The site on this SnoaL-like domain-containing protein poses a mixed chemical problem. An alanine-rich helix offers a shallow nonpolar surface, charged side chains lie alongside it, and larger hydrophobic residues sit on nearby strands. A nanobody must cover the nonpolar parts without leaving buried charges unpaired. All structures and effects described here come from computation, and none has been measured experimentally.

Target sequence: MPSLKTLQAFADTVEANDHVGAIKNFYAADARTQENDGERRVGREALAAREAAVLAAVAGVKTTRLGPLLLDGDHSAICWRFEFTGKDGKVRSMEEVAWQTWRGEELIEERFFYDPAQMGR

Starting nanobody: QVQLVESGGGLVQAGGSLRLSCAASGFTESILFIAWFRRAPGKEREFVAAIIVVNGETFYTDSVKGRFTISRDHAKNTVSLQMNSLRPEDTAVYYCATELDWDGFYYWGQGTRVTVSA

Co-folded model of the target and the binder:
């Protein structure tokens, strides 16, 4: 199970808008992610590359934690709001619950749950 | 329609080099990145390298750093993987992949086989 110190540091990194750094510093090499019930993506470096591409496509992001850090054994949950400012200046917002599974102090799985309607794809 | 076509695979002795190419066509939306993955016999597909389209930033899995180089060809929509100092562990089918406009799906080529003999 992760320490509360590690979970807090992970959450602080994400809230500082350094999502790529959060992946590089906290994910296990074989970590995987999943959006809702979509396709799993595997590999810390692939996940970091994807997040870097997401952030490079926008003018900015503002990340807000919407409640307490929840931790029970090897699992944690964090509610987030993300506000993405597009290159056109328009702001798109989404809220999600991020569900984490840890192996010791390393994050091995993160699954994101949210209403897809807020994405505006 | 979206198509990714890999080329450049083959048989090479350990210590040798190969250059893979990925040609992308049919894309009507912005490409986020172009990546190489590989699948060795009996294993799951694993990430090798990626290049981010908008800014050229590159990413590599640890086992290939310093040996493989991903780059964009100036000729547009073509990405190359230069593979040097090849090892038998690099034997795999290599796939080019991309993701469009945050839709959550990889689009895959058919793959090109690389065999590295001892």
């Amino acid at each position: 199970m992760p320490s509360l110190k590690t979970l807090q540091a992970f959450a602080d990194t994400v809230e500082a808008n350094d999502h790529v750094g959060a992946i590089k510093n906290f994910y296990a090499a074989d970590a995987r992610t999943q959006e809702n019930d979509g396709e799993r993506r595997v590999g810390r470096e692939a996940l970091a590359a994807r997040e870097a591409a997401v952030l490079a496509a926008v003018a900015g992001v503002k990340t807000t934690r919407l409640g307490p850090l929840l931790l029970d054994g090897d699992h944690s949950a964090i509610c987030w709001r993300f506000e993405f400012t597009g290159k056109d200046g328009k702001v798109r917002s989404m809220e999600e619950v991020a569900w984490q599974t840890w192996r010791g102090e390393e994050l091995i799985e993160e699954r994101f749950f949210y209403d897809p309607a807020q994405m505006g794809r | 329609q979206v198509q990714l076509v890999e080329s450049g695979g083959g048989l090479v002795q350990a210590g040798g080099s190969l250059r893979l190419s990925c040609a992308a066509s049919g894309f009507t939306e912005s490409i986020l990145f172009i990546a190489w993955f590989r699948r060795a016999p009996g294993k799951e597909r694993e990430f090798v390298a990626a290049i981010i389209v908008v800014n050229g930033e590159t990413f590599y899995t640890d086992s290939v750093k310093g040996r493989f180089t991903i780059s964009r060809d100036h000729a547009k929509n073509t990405v190359s993987l230069q593979m040097n100092s090849l090892r038998p562990e690099d034997t795999a089918v290599y796939y080019c992949a991309t993701e469009l406009d945050w839709d959550g799906f990889y689009y895959w080529g058919q793959g090109t086989r690389v065999t590295v003999s001892a």

Residues are numbered sequentially along each chain, not by an antibody scheme. In the starting model, binder F33 in CDR1, F47 in the framework, I52, V54 and F59 in CDR2, and W102 in CDR3 lie along the target helix spanning E45 to A57. Binder E99, G104 and Y106, all in CDR3, gather around target R41. Each trial modifies the working design, the best one so far, which is initially the starting nanobody.

## Trial 1: L32→Y + F59→V

Binder L32 in CDR1 only grazes target A53, while F59 covers target K24, A48, A49 and A52. With tyrosine and valine in their places, the nanobody is predicted to bind far worse, and the pair is dropped.

Y32 rests against target A53 and V54, and binder T61 gains a hydrogen bond to target E45, but V59 reaches only A49. Losing the broad ring over the helix probably outweighs these gains.

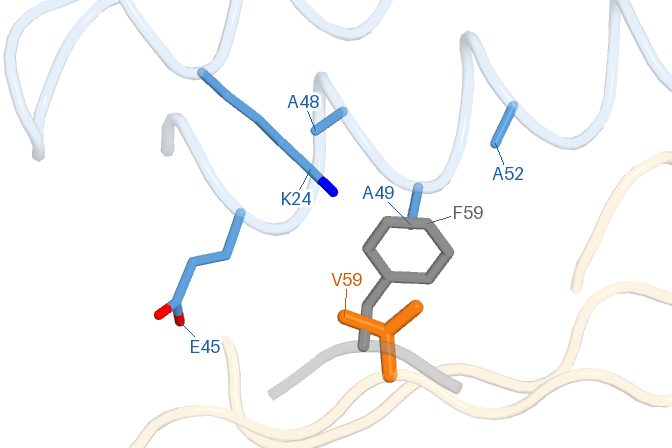
Binder F59→V is shown with the old side chain in gray, the new one in orange, and target K24, E45, A48, A49 and A52 in blue. Each close-up shows one of several predicted models, with close polar atoms joined by dashes; some don't hold up in repeat predictions, and the text doesn't count them.

## Trial 2: L32→I + F105→N

Both original residues are peripheral, with L32 brushing target A53 and F105 in CDR3 brushing target E39 and R41. The substitutions are predicted to be tolerated without benefit, so the working design stays.

I32 settles against A53, and N105 is as loosely engaged as the phenylalanine. Neither change appears to alter much that holds the complex together.

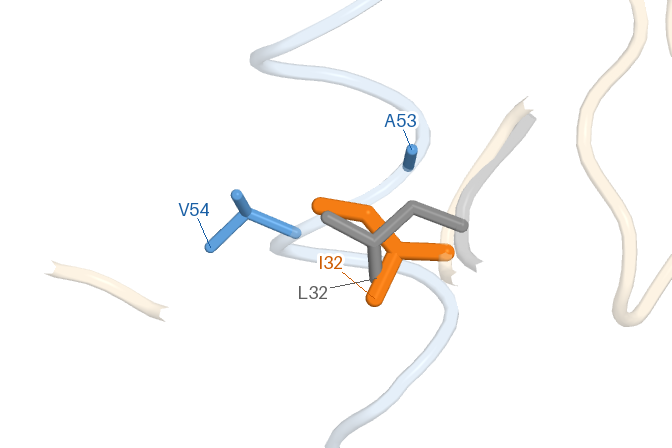
Binder L32→I is shown beside target A53 and V54.

## Trial 3: I52→R + D103→S

Binder I52 sits on target A52 and A53, whereas D103 in CDR3 has no lasting contact. Predicted binding is far worse, and the variant is set aside.

No reliable pose emerges, so new contacts cannot be assigned. A long, charged arginine plausibly fits poorly against alanines, which offer it no polar side chain to pair with.

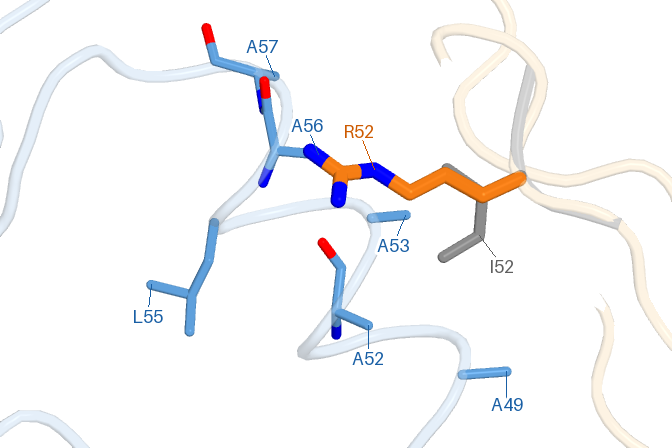
Binder I52→R is overlaid on the earlier design's pose, near target A49, A52, A53 and A56.

## Trial 4: D103→S + F105→I

The serine again replaces the unengaged D103, now alongside a change to F105 at the fringe of target E39 and R41. This variant is predicted to bind about as well as the working design and is not adopted.

Neither new residue holds a contact with the target. Because D103→S is tolerated here, I52→R is the likelier cause of the loss in trial 3.

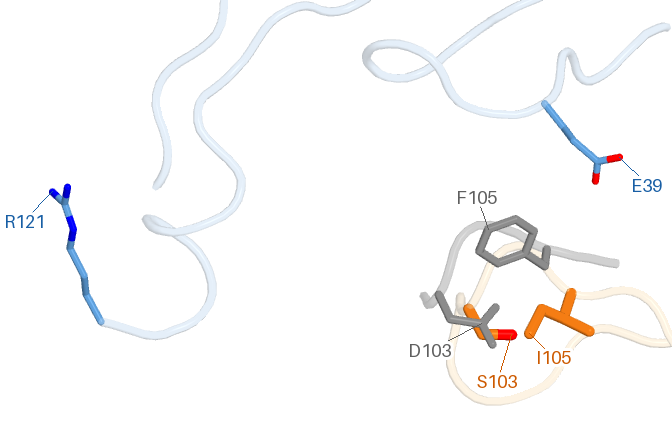
Binder D103→S + F105→I is shown with target E39 and R121.

## Trial 5: N55→S + F59→R

In CDR2, N55 lightly touches target A56, and F59 spans target K24 and the helical alanines. Replacing them is predicted to be damaging, and both original residues stay.

S55 makes no stable contact. R59 retains packing only on A49 and brings its positive charge close to K24, so reduced coverage and repulsion may both contribute.

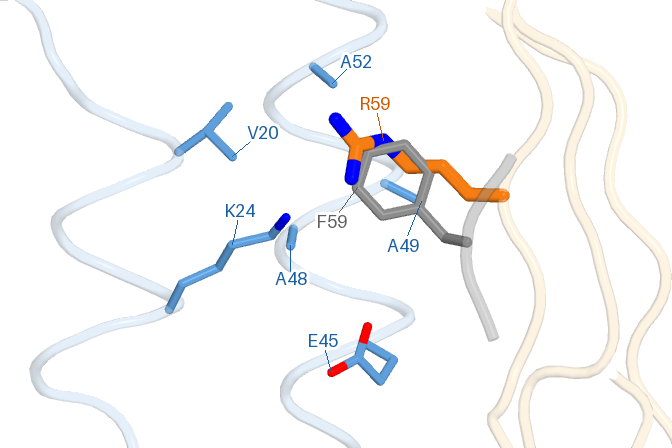
Binder F59→R is shown among target V20, K24, E45, A48, A49 and A52.

## Trial 6: E99→R + G104→R

Binder E99 forms salt bridges with target R41 and R50, and the backbone of G104 hydrogen-bonds to R41. The double arginine variant is predicted to bind far worse and is discarded.

Its placement on the target is uncertain. The likely cause is electrostatic, since the pair removes a counter-charge and adds positive charge beside the target arginines, although the share of each substitution is unknown.

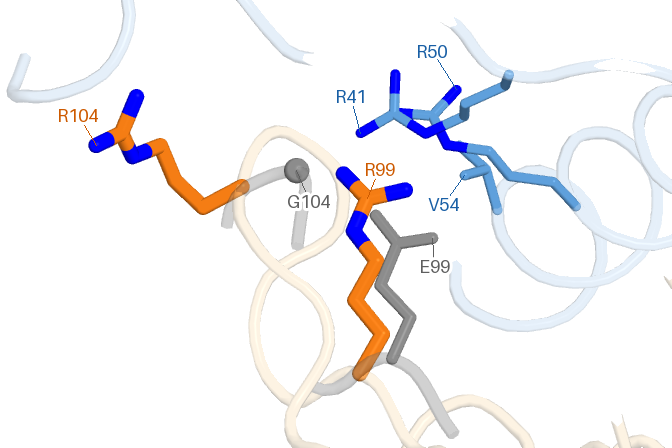
Binder E99→R + G104→R is shown with target R41, R50 and V54.

## Trial 7: L32→Q + G104→E

Binder L32 lies at the edge of target A53, and G104 meets target R41 through its backbone. Predicted binding is essentially unchanged, leaving the working design in place.

Q32 skims target A53, V54 and A57. E104 keeps the R41 bond, lies against target E35, and hydrogen-bonds to target N36 and, backbone to backbone, to E39. Binder I52 loses its contact with target A52. The added polar contacts bring no net gain, perhaps because taking a glutamate out of water is costly.

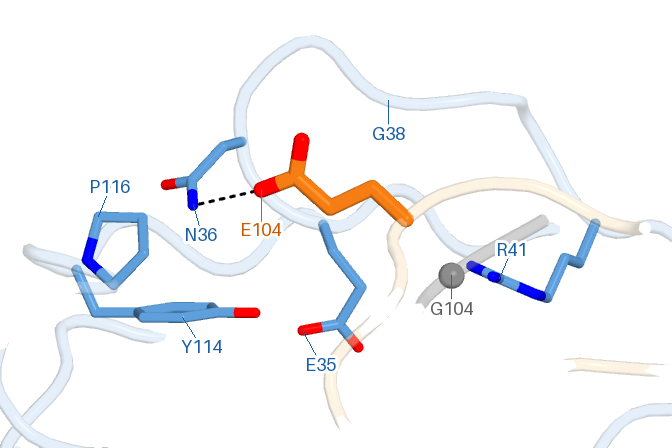
Binder G104→E is shown near target E35, N36, G38 and R41.

## Trial 8: I52→F + F59→Y

Binder I52 and F59 cover adjoining parts of the target helix, from A48 to A53, and F59 also touches target K24. Enlarging both is predicted to be severely damaging, and neither change is kept.

The model gives no dependable pose. Phenylalanine may be too bulky at position 52, but the added hydroxyl at 59 is not tested separately and could also matter.

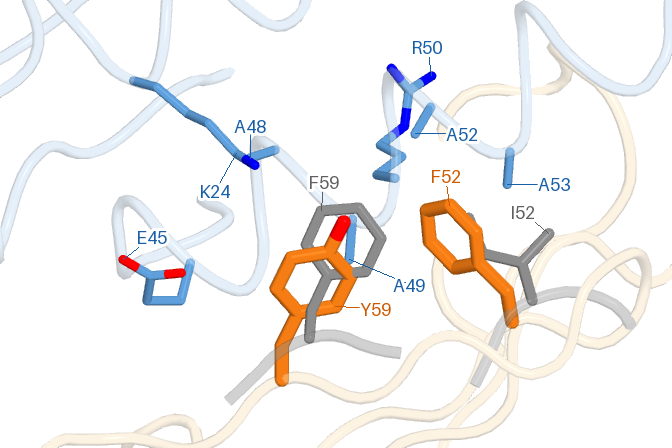
Binder I52→F + F59→Y is shown against target K24, A48, A49, A52 and A53.

## Trial 9: I52→V + W102→V

Binder I52 contacts target A52 and A53, and W102 contacts target A53 and V54. Shrinking both to valine is predicted to be neutral, and the working design is retained.

V52 still meets A53, V102 has no persistent partner, and binder L32 now packs against A53. A smaller branched residue seems acceptable at 52, and the tryptophan appears dispensable in this setting.

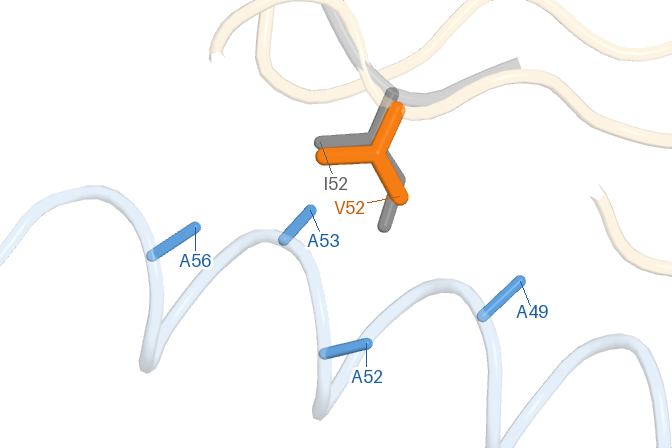
Binder I52→V is shown with target A49, A52, A53 and A56.

## Trial 10: V54→Q + F59→L

Binder V54 rests on target A56, and F59 lies across target K24, A48, A49 and A52. The variant is predicted to bind worse and is not carried forward.

Q54 reaches target A56 and A57, and binder F47 gains contact with A49, but L59 touches A49 alone. As with valine, hydrophobic character at 59 does not seem to replace the flat reach of phenylalanine.

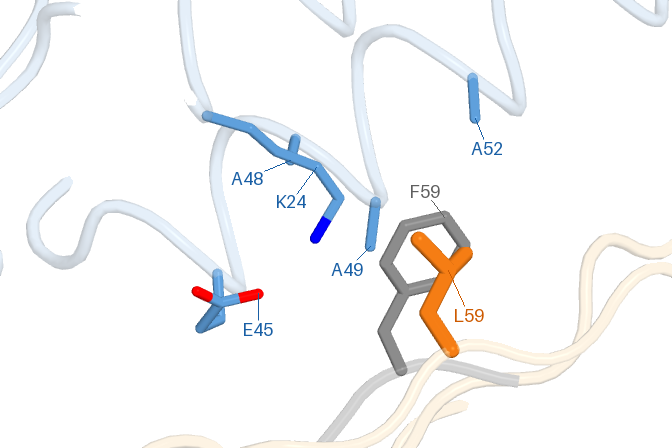
Binder F59→L is shown beside target K24, E45, A48, A49 and A52.

## Trial 11: V54→A + G104→T

This pair trims binder V54, which sits on target A56, and adds a side chain at G104, whose backbone bonds to target R41. It is predicted to be advantageous and enters the working design.

A54 keeps the A56 contact, and T104 packs against target E35. Binder L32 closes onto target A53, while I52 trades target A52 for A49. Threonine may fill space that glycine leaves empty, and alanine may let CDR2 settle differently, but their effects cannot be separated.

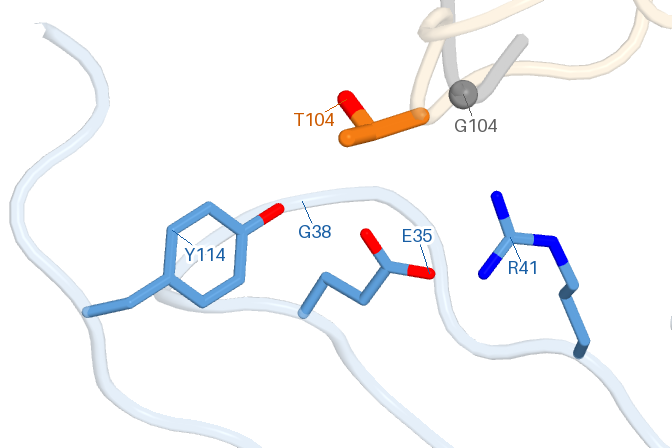
Binder G104→T is shown among target E35, G38, R41 and Y114.

## Trial 12: S30→R + D101→G

Neither S30 in CDR1 nor D101 in CDR3 touches the target consistently. With both replaced, the nanobody is predicted to bind better and becomes the working design.

R30 and G101 also lack stable contacts, so direct interactions do not explain the gain. A change in CDR3 shape or overall charge is possible.

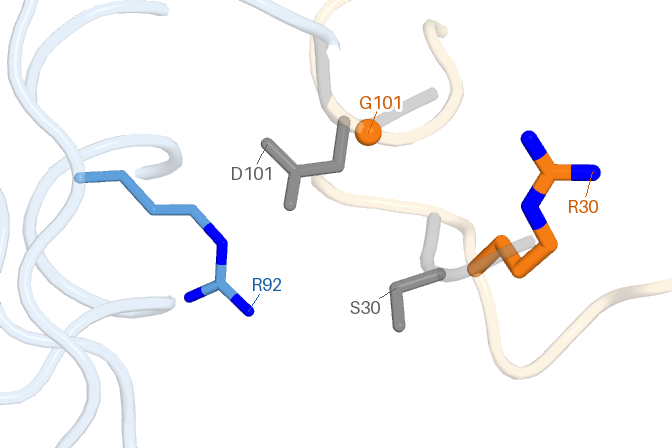
Binder S30→R + D101→G is shown with target R92.

## Trial 13: F33→K + I52→L

Binder F33 lies against target R50 and A53, and I52 now contacts target A49 and A53. The substitutions are predicted to be highly damaging and are rejected.

The variant cannot be placed with confidence. Lysine would remove an aromatic surface and put positive charge near R50, while the different branching of leucine might also disturb the fit.

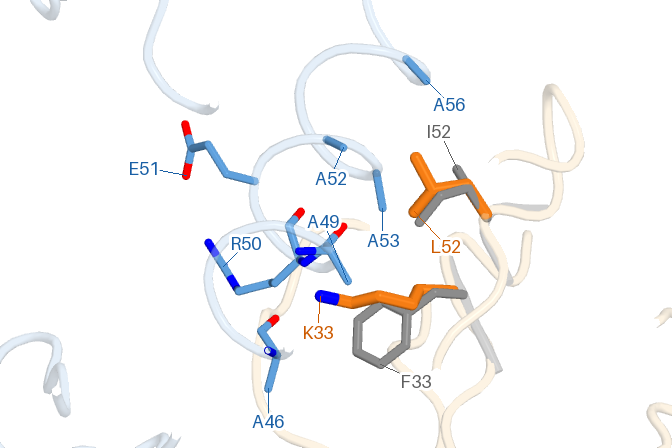
Binder F33→K + I52→L is overlaid on the earlier design's pose, near target A49, R50, A52 and A53.

## Trial 14: W102→G + Y106→R

In the working design, W102 now lies on target F84 and M119. Y106 packs against target E39 and R41 and makes a backbone hydrogen bond to E39. Predicted binding hardly changes, and the pair is not adopted.

G102 loses touch with the target, and R106 stays against R41 despite their like charges. The backbone of binder T104 exchanges its bond to E39 for one to R41. The contacts do not readily explain why the loss of both rings is tolerated.

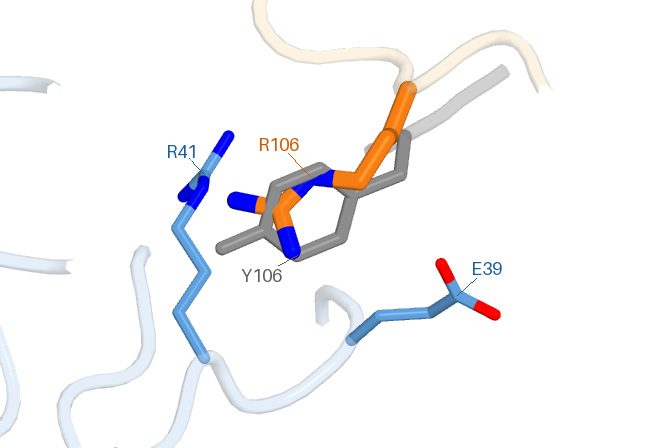
Binder Y106→R is shown beside target E39 and R41.

## Trial 15: F59→E + W102→V

Binder F59 covers target A48, A49 and A52, and W102 touches target F84 and M119. This variant is predicted to bind far worse, so the working design stands.

E59 forms a salt bridge with target K24 and contacts E45 and A49, while V102 is disengaged. Since variants lacking W102 are tolerated in trials 9 and 14, position 59 is the probable cause. A salt bridge apparently cannot repay the lost cover over the alanines.

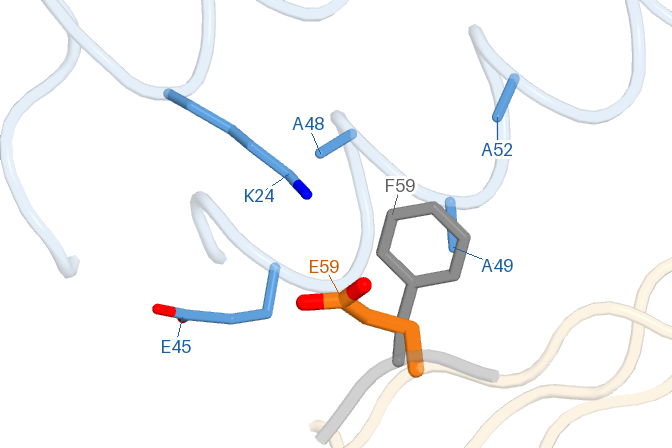
Binder F59→E is shown with target K24, E45, A48, A49 and A52.

## Trial 16: G101→W + F105→S

Binder G101 has no regular partner, and F105 only brushes target E39 and R41. The resulting nanobody is predicted to bind better, and both substitutions are carried forward.

W101 packs against target V54, V58 and F84, while S105 makes no lasting contact. Binder W102 gains packing on target R92 and a hydrogen bond to the M119 backbone, although T104 and Y106 lose their backbone bonds to E39. Earlier changes at 105 accompany neutral outcomes, so burial of this hydrophobic patch by W101 is the likelier source of the gain.

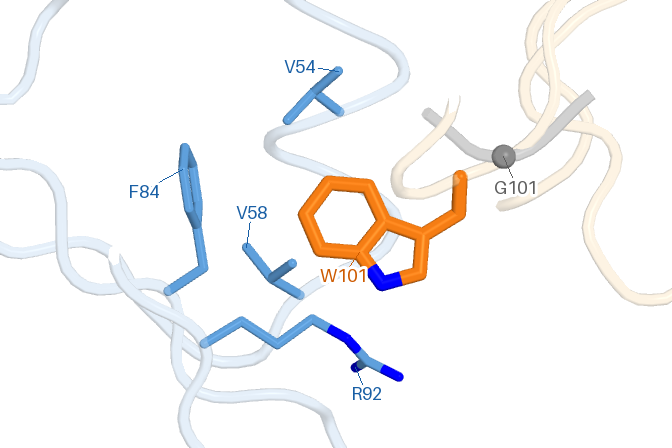
Binder G101→W is shown among target V54, V58, F84 and R92.

## Trial 17: F33→G + T104→D

Binder F33 rests on target R50 and A53, while T104 touches target E35 and bonds through its backbone to R41. The pair is predicted to be strongly damaging and is dropped.

G33 no longer engages the target. D104 keeps the R41 bond and adds a salt bridge to R50, but binder W102 loses its hydrogen bond to target M119. Together with trial 13, this suggests that the F33 ring matters, although neither trial isolates it.

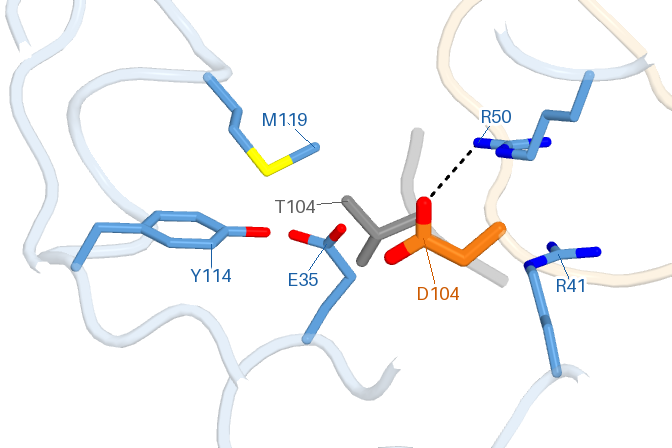
Binder T104→D is shown near target E35, R41, R50, Y114 and M119.

## The final design and the target's preferences

The best design is that of trial 16, carrying S30→R + V54→A + D101→W + G104→T + F105→S. It is predicted to bind far better than the starting nanobody, and its interface is modelled with confidence.

Final sequence: QVQLVESGGGLVQAGGSLRLSCAASGFTERILFIAWFRRAPGKEREFVAAIIVANGETFYTDSVKGRFTISRDHAKNTVSLQMNSLRPEDTAVYYCATELWWDTSYYWGQGTRVTVSA

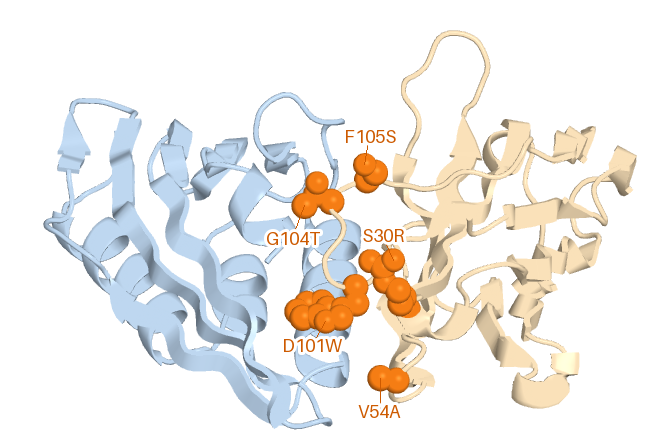
The final complex is shown with the target in pale blue, the binder in pale orange, and side chains that differ from the start as orange spheres.

The predictions favor close nonpolar coverage of the alanine-rich helix, with phenylalanine at binder positions 33 and 59, a compact branched residue such as isoleucine or valine at 52, and as little as alanine at 54. In CDR3 they favor an acidic residue at 99 facing target R41 and R50, a large aromatic at 101 over target V54, V58 and F84, and a small neutral residue such as threonine at 104 beside target E35. Binder framework residues F47, on target E45 and A46, and R45 and W108, at target E39, complete the modelled interface but are untested.

Binder positions 102, 103, 105 and 106 appear more permissive, as does 32 for isoleucine or glutamine, although W102 is not retested once W101 is present. The predictions disfavor charged or bulky residues at 52, added positive charge at 99 and 104 together, and loss of the ring at 33 or 59, even when the variant gains a salt bridge.